# Nanobody design review: Methyloceanibacter phosphoribosyl-ATP pyrophosphatase

The target was phosphoribosyl-ATP pyrophosphatase from Methyloceanibacter.

Target sequence: MSKNALDRLAATIRERRTEAADKSYTRQLLDDPIKSAKKVGEEGVEVAIAATAQDRNALLQESADLLYHFLVLLESRNIALDEVCEVLEQRMGTSGLARDKGPAG

Starting nanobody, numbered sequentially along the chain: EVQLVESGGGLVQAGGSLRLSCAASGFIVSRHVMGWYRQAPGKQRVVVASIYDDDIPKYPDSVKGRFTISRDNAKNTVYLQMNSLKPEDTAVYYCAKLEEFNGQVLHWGQGTQVTVSS

All structures and outcomes here were computed predictions, and none was measured in an assay.

## 1. F101M+N102S

F101M+N102S gave a worse predicted binder than the starting design, which remained the reference. In the binder's CDR3, F101 had rested against target L9, T12, R16 and Y68, and both its backbone and N102 had hydrogen-bonded to target R16. The variant could not be placed reliably. Disruption of this patch was a plausible cause, but neither mutation was tested alone.

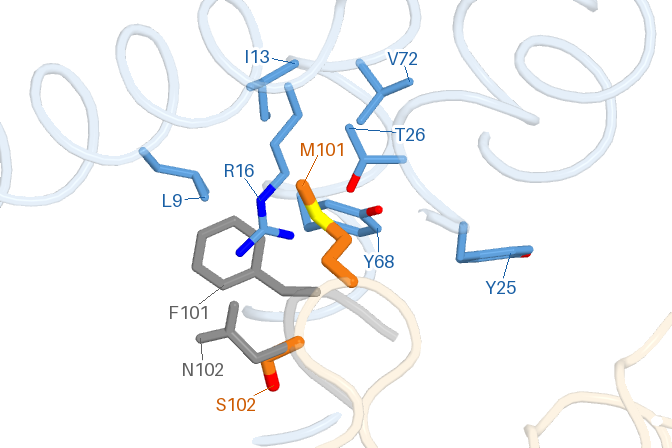
F101M+N102S laid onto the reference pose near target L9, R16 and Y68, with old side chains gray, new ones orange and target residues blue. The close-ups each come from a single predicted structure, whose polar contacts are dashed; a bond that most other predictions lack is treated as absent in the text.

## 2. I28N+K58Y

With I28N+K58Y, predicted binding deteriorated versus the reference, and both mutations were dropped. Binder I28 in CDR1 had only grazed target E46, while K58 in CDR2 had brushed target D22 and Q28. The variant had no dependable binding position, a result that such light contacts did not explain.

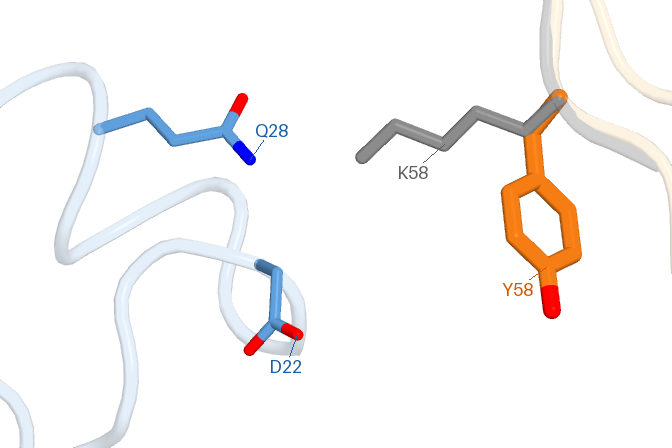
K58Y laid onto the reference pose, beside target D22 and Q28.

## 3. F101L+L106V

Once F101L+L106V was introduced, the nanobody was predicted to bind more tightly, and this variant became the reference. In CDR3, L101 kept the contacts with target L9, T12, R16 and Y68, suggesting that this patch did not need an aromatic ring. Binder V106, like the leucine before it, only skimmed target Q61.

Elsewhere, binder I28 settled against target E46, while the salt bridges from binder D54 to target K35 and binder E100 to target K39 disappeared. The gain could not be assigned to either mutation.

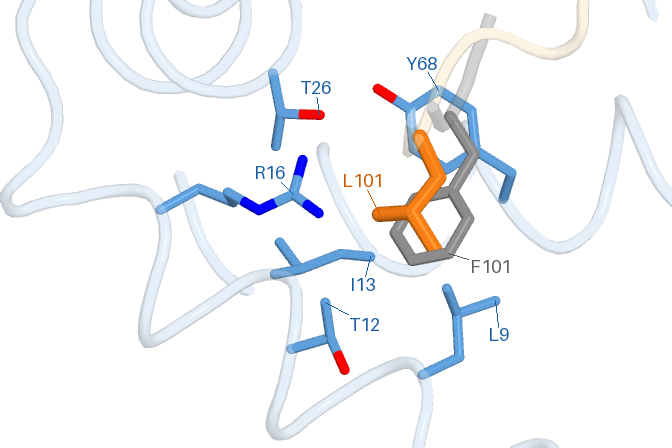
F101L among target L9, T12, R16 and Y68.

## 4. E100P

The short version for E100P: much worse predicted binding, so the reference stood. Binder E100 in CDR3 had lain against target Y25 and Y68, close to the like charge of target D65. Proline removed that charge but also restricted the backbone. No reliable complex emerged to show what had caused the loss.

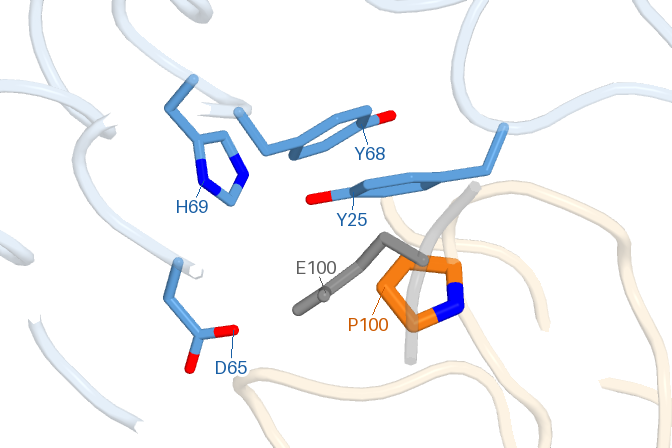
E100P with target Y25, D65, Y68 and H69.

## 5. P57T+E100P+Q104N

P57T+E100P+Q104N gave a better predicted binder, and all three mutations were carried forward. Binder P100 kept the contacts with target Y25 and Y68 without putting an acid beside target D65. Binder D54 also regained its salt bridge to target K35.

Neither position 57 in CDR2 nor 104 in CDR3 touched the target consistently, before or after. Since E100P alone had fared so poorly, one or both companions may have helped the loops accommodate proline, though the contacts did not show how.

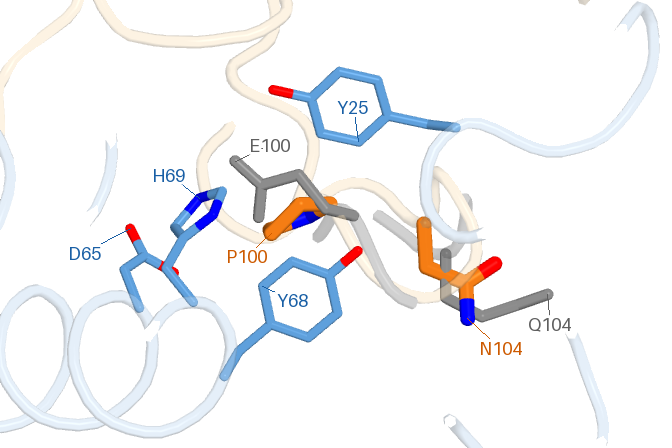
E100P+Q104N with target Y25, D65, Y68 and H69.

## 6. R31K+K97P+N102D

With R31K+K97P+N102D, modelled binding deteriorated sharply versus the reference, which was retained. Binder R31 in CDR1 had engaged target K39 and E42 and formed a salt bridge with target E46. In CDR3, K97 had paired with target E62, and N102 had hydrogen-bonded to target R16. The variant put all these polar contacts at risk together and could not be positioned with confidence, so no single cause stood out.

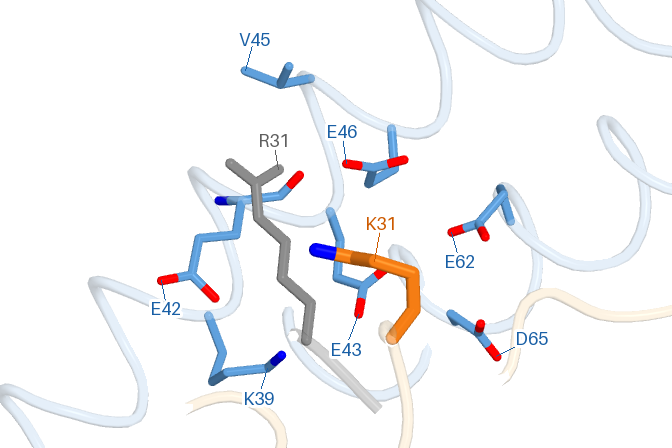
R31K with target K39, E42 and E46.

## 7. V33I

With V33I in place, the nanobody was predicted to bind more tightly, and the mutation joined the reference. Binder V33 in CDR1 had made no lasting contact, whereas isoleucine reached target Y25. The extra carbon probably added hydrophobic contact with the ring while preserving valine's branched shape.

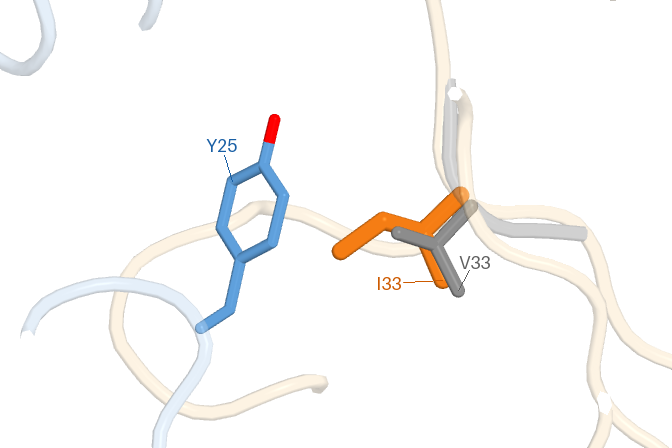
V33I beside target Y25.

## 8. H32Y+D55G+I56T

The short version for H32Y+D55G+I56T: likely no change in predicted binding, and the variant was not kept. Binder H32 in CDR1 had only brushed the target's acidic E43, E46, E62 and D65. Tyrosine lay against the first three and hydrogen-bonded to E43 and E62. Binder positions 55 and 56 in CDR2 remained without steady contact. Either the new interactions added little or the CDR2 mutations offset them.

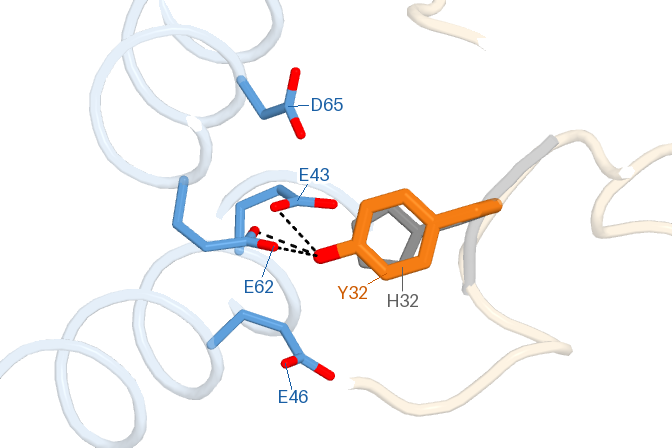
H32Y with target E43, E46, E62 and D65.

## 9. D53S

D53S gave a worse predicted binder and was discarded. Binder D53 in CDR2 had hydrogen-bonded to target Y25 and formed salt bridges with target K35 and K39. Serine, shorter and uncharged, made only glancing contact with Y25 and K39. New packing by binder D54 and P100 did not compensate, suggesting that a negative charge beside these lysines mattered.

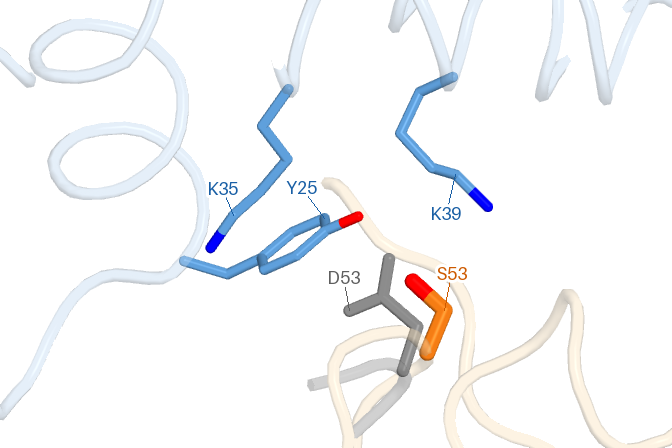
D53S with target Y25, K35 and K39.

## 10. Y52T+G103F

With Y52T+G103F, predicted binding improved over the reference, and both mutations were kept. In CDR2, the smaller T52 still touched target Y25. In CDR3, F103 reached that same tyrosine, where glycine had made no steady contact. Binder H32 also closed onto target E46 and E62, and binder D54 onto target K35. Fuller enclosure of Y25 was a plausible reason for the gain, although the mutations were not tested separately.

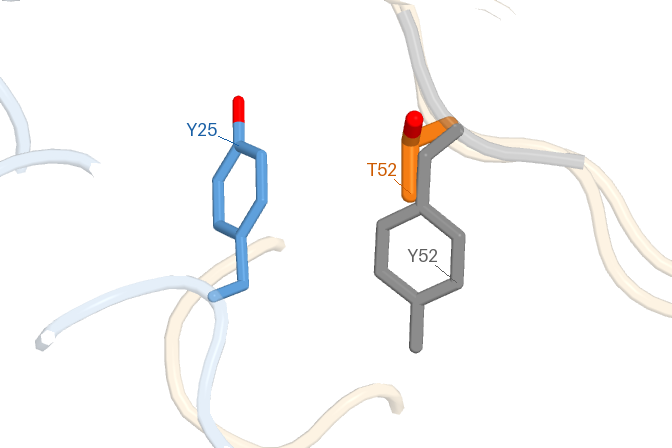
Y52T beside target Y25.

## 11. D53L+P100H

Once D53L+P100H was introduced, the nanobody was predicted to bind far more loosely, and the reference stood. Leucine removed the carboxylate through which binder D53 had bonded to target Y25 and K39. Histidine put a larger, polar ring where binder P100 had fitted against target Y25, D65 and Y68. No trustworthy complex was obtained. The result agreed with D53S, but P100H could also have contributed.

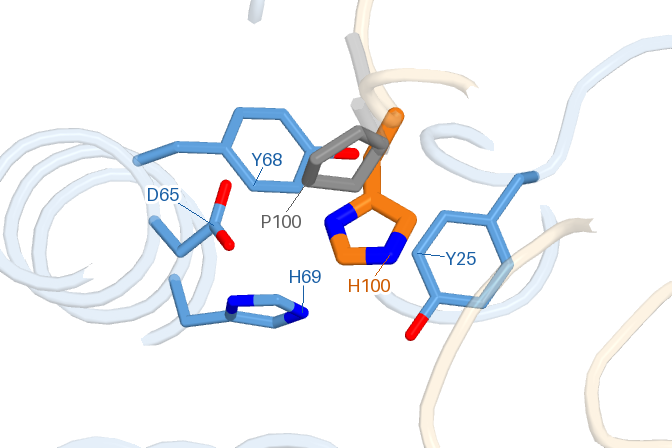
P100H with target Y25, D65, Y68 and H69.

## 12. I28T+H32R

The short version for I28T+H32R: worse expected binding, so neither mutation was kept. Binder R32 formed salt bridges with target E43 and E62, a seemingly good charge match. However, binder T28 lost isoleucine's packing and backbone hydrogen bond with target E46. Binder R31 also lost its packing there, and framework E1 lost its backbone hydrogen bond to target Q54. The added charge pairing apparently did not make up for a poorer fit.

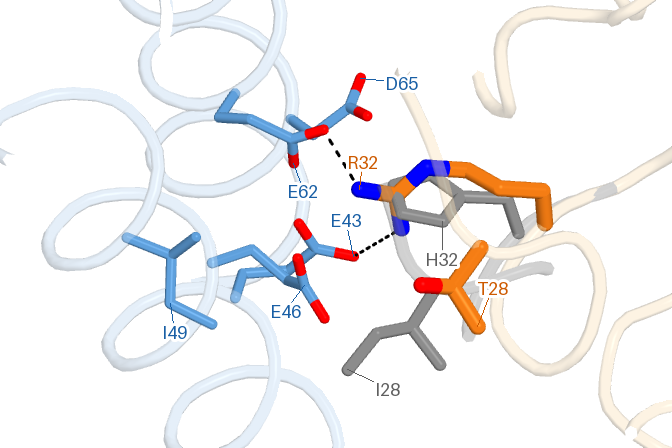
I28T+H32R with target E43, E46, I49 and E62.

## 13. R31K+F103Y

R31K+F103Y gave a worse predicted binder and was set aside. Binder K31 formed its salt bridge with target E42, giving up arginine's contacts with target E46. Binder Y103 stayed against target Y25 and added a hydrogen bond to its backbone. Hydrogen bonds from binder E1, I28 and H32 were lost, which suggested loosening around CDR1, though either mutation could have been responsible.

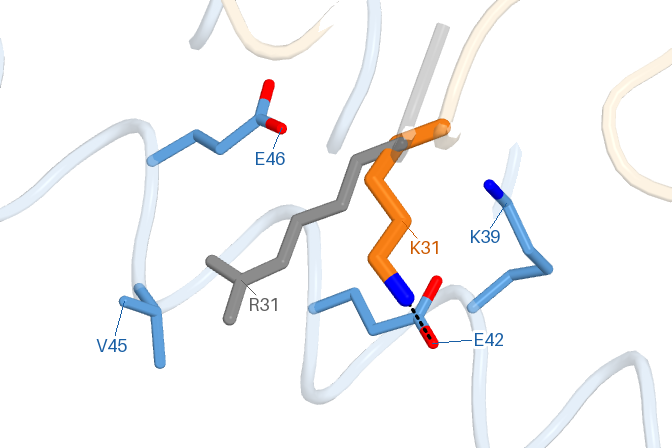
R31K with target K39, E42, V45 and E46.

## 14. D54K+F103N

With D54K+F103N, computed binding deteriorated greatly versus the reference, which was unchanged. Reversing the charge at binder position 54 in CDR2 traded a salt bridge with target K35 for one with target D32, and left the new lysine against the positive K35. Binder N103 no longer held target Y25, and binder I28 came away from target E46. Both charge repulsion and lost aromatic packing may have contributed.

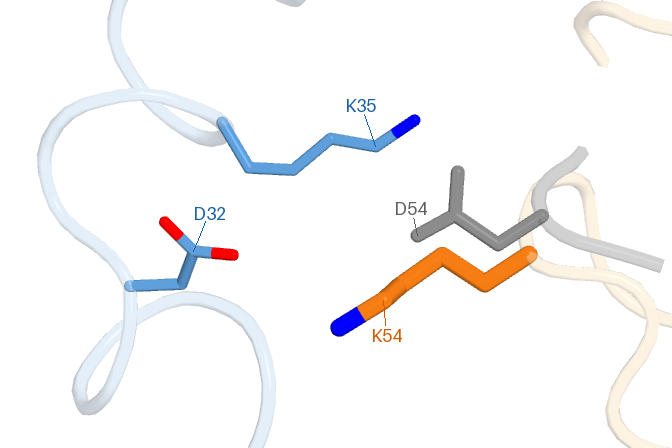
D54K with target D32 and K35.

## 15. V106Y

With V106Y in place, the nanobody was predicted to bind more loosely, so valine stayed. Both side chains at this CDR3 position lay against target Q61. With tyrosine, however, binder E1 and I28 lost their backbone hydrogen bonds to target Q54 and E46, and binder H32 lost its packing against target E62. The bulkier ring may have shifted how the nanobody sat.

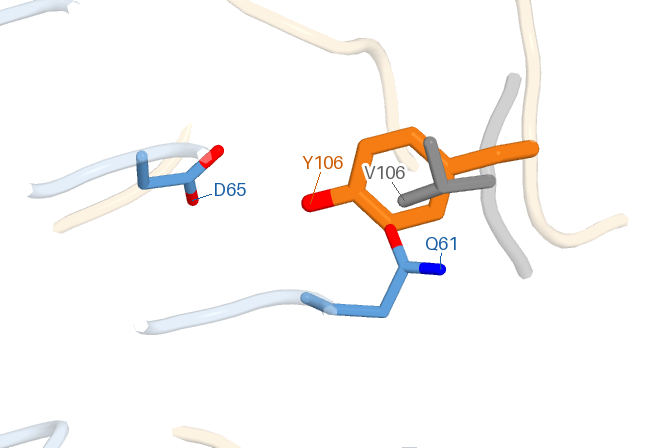
V106Y with target Q61 and D65.

## 16. R31Y

The short version for R31Y: likely no change in modelled binding, and the reference kept arginine. Binder Y31 preserved the backbone hydrogen bond to target K39 and lay along target E42, V45 and E46, without the salt bridge to E46. Binder H32 gained a hydrogen bond to that glutamate. Broader packing along the helix, perhaps helped by this bond, seemed able to replace the charge pair.

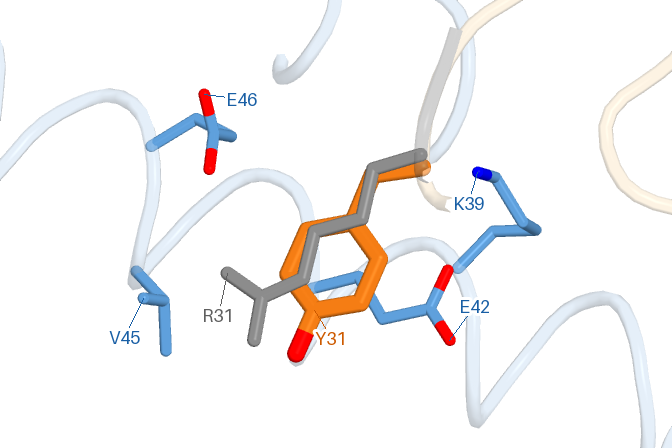
R31Y with target K39, E42, V45 and E46.

## 17. I33W+D54S+V106L

I33W+D54S+V106L gave a far worse predicted binder and was rejected. Binder I33 had touched target Y25, binder D54 had paired with target K35, and binder V106 had rested on target Q61. Crowding by tryptophan and loss of the acid were both plausible causes, but the variant's placement was too uncertain to distinguish among the three mutations.

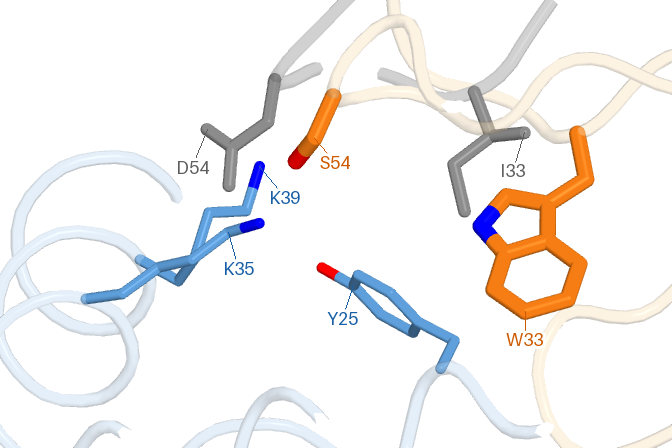
I33W+D54S with target Y25, K35 and K39.

## 18. H32Y+E99D

With H32Y+E99D, predicted binding deteriorated versus the reference, and the pair was dropped. Binder Y32 kept histidine's packing and hydrogen bond with target E62 but lost contact with target E46, as did binder I28. In CDR3, shortening E99 to aspartate removed a faint contact with target D65. H32Y had earlier appeared in a neutral variant, so the loss could not be pinned on it alone.

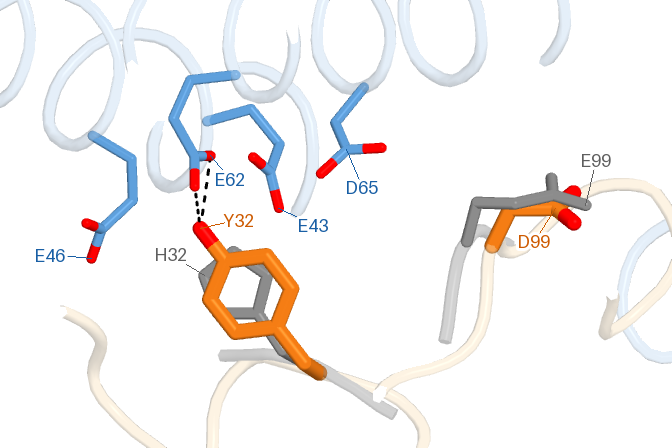
H32Y+E99D with target E43, E46, E62 and D65.

## The final design

Variant 10 was the best overall, with a confidently modelled interface and far better predicted binding than the start. It carried V33I+Y52T+P57T+E100P+F101L+G103F+Q104N+L106V.

Final sequence: EVQLVESGGGLVQAGGSLRLSCAASGFIVSRHIMGWYRQAPGKQRVVVASITDDDITKYPDSVKGRFTISRDNAKNTVYLQMNSLKPEDTAVYYCAKLEPLNFNVVHWGQGTQVTVSS

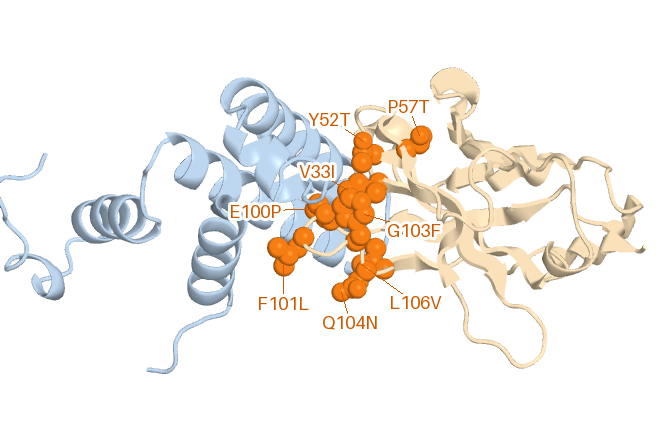
The whole final complex, with the target pale blue, the binder pale orange and side chains that differ from the start as orange spheres.

## What this target wants from a binder

The predictions favored surrounding target Y25 from all three CDRs, through binder I33, T52, D53, P100 and F103. Isoleucine at 33 was the only gain isolated by a single mutation, and proline at 100 was favored only alongside P57T+Q104N. Nearby, hydrophobic binder L101 suited target L9 and Y68, while polar N102 hydrogen-bonded to target R16.

They also favored CDR2 acids facing target K35 and K39, most clearly at binder position 53 and less certainly at 54. On the target's acidic surface, fit seemed to count for more than added positive charge. Binder I28, R31 and H32 held target E46, tyrosine served about as well at 31, and binder K97 paired with target E62.

The predictions argued against removing the acid at binder position 53 or replacing the compact valine at 106 with tyrosine. More tentatively, because these came in combinations, they disfavored polar residues at 28, lysine at 31, tryptophan at 33 and loss of the ring at 103. New salt bridges or hydrogen bonds brought no predicted gain when CDR1 lost contacts with target E46.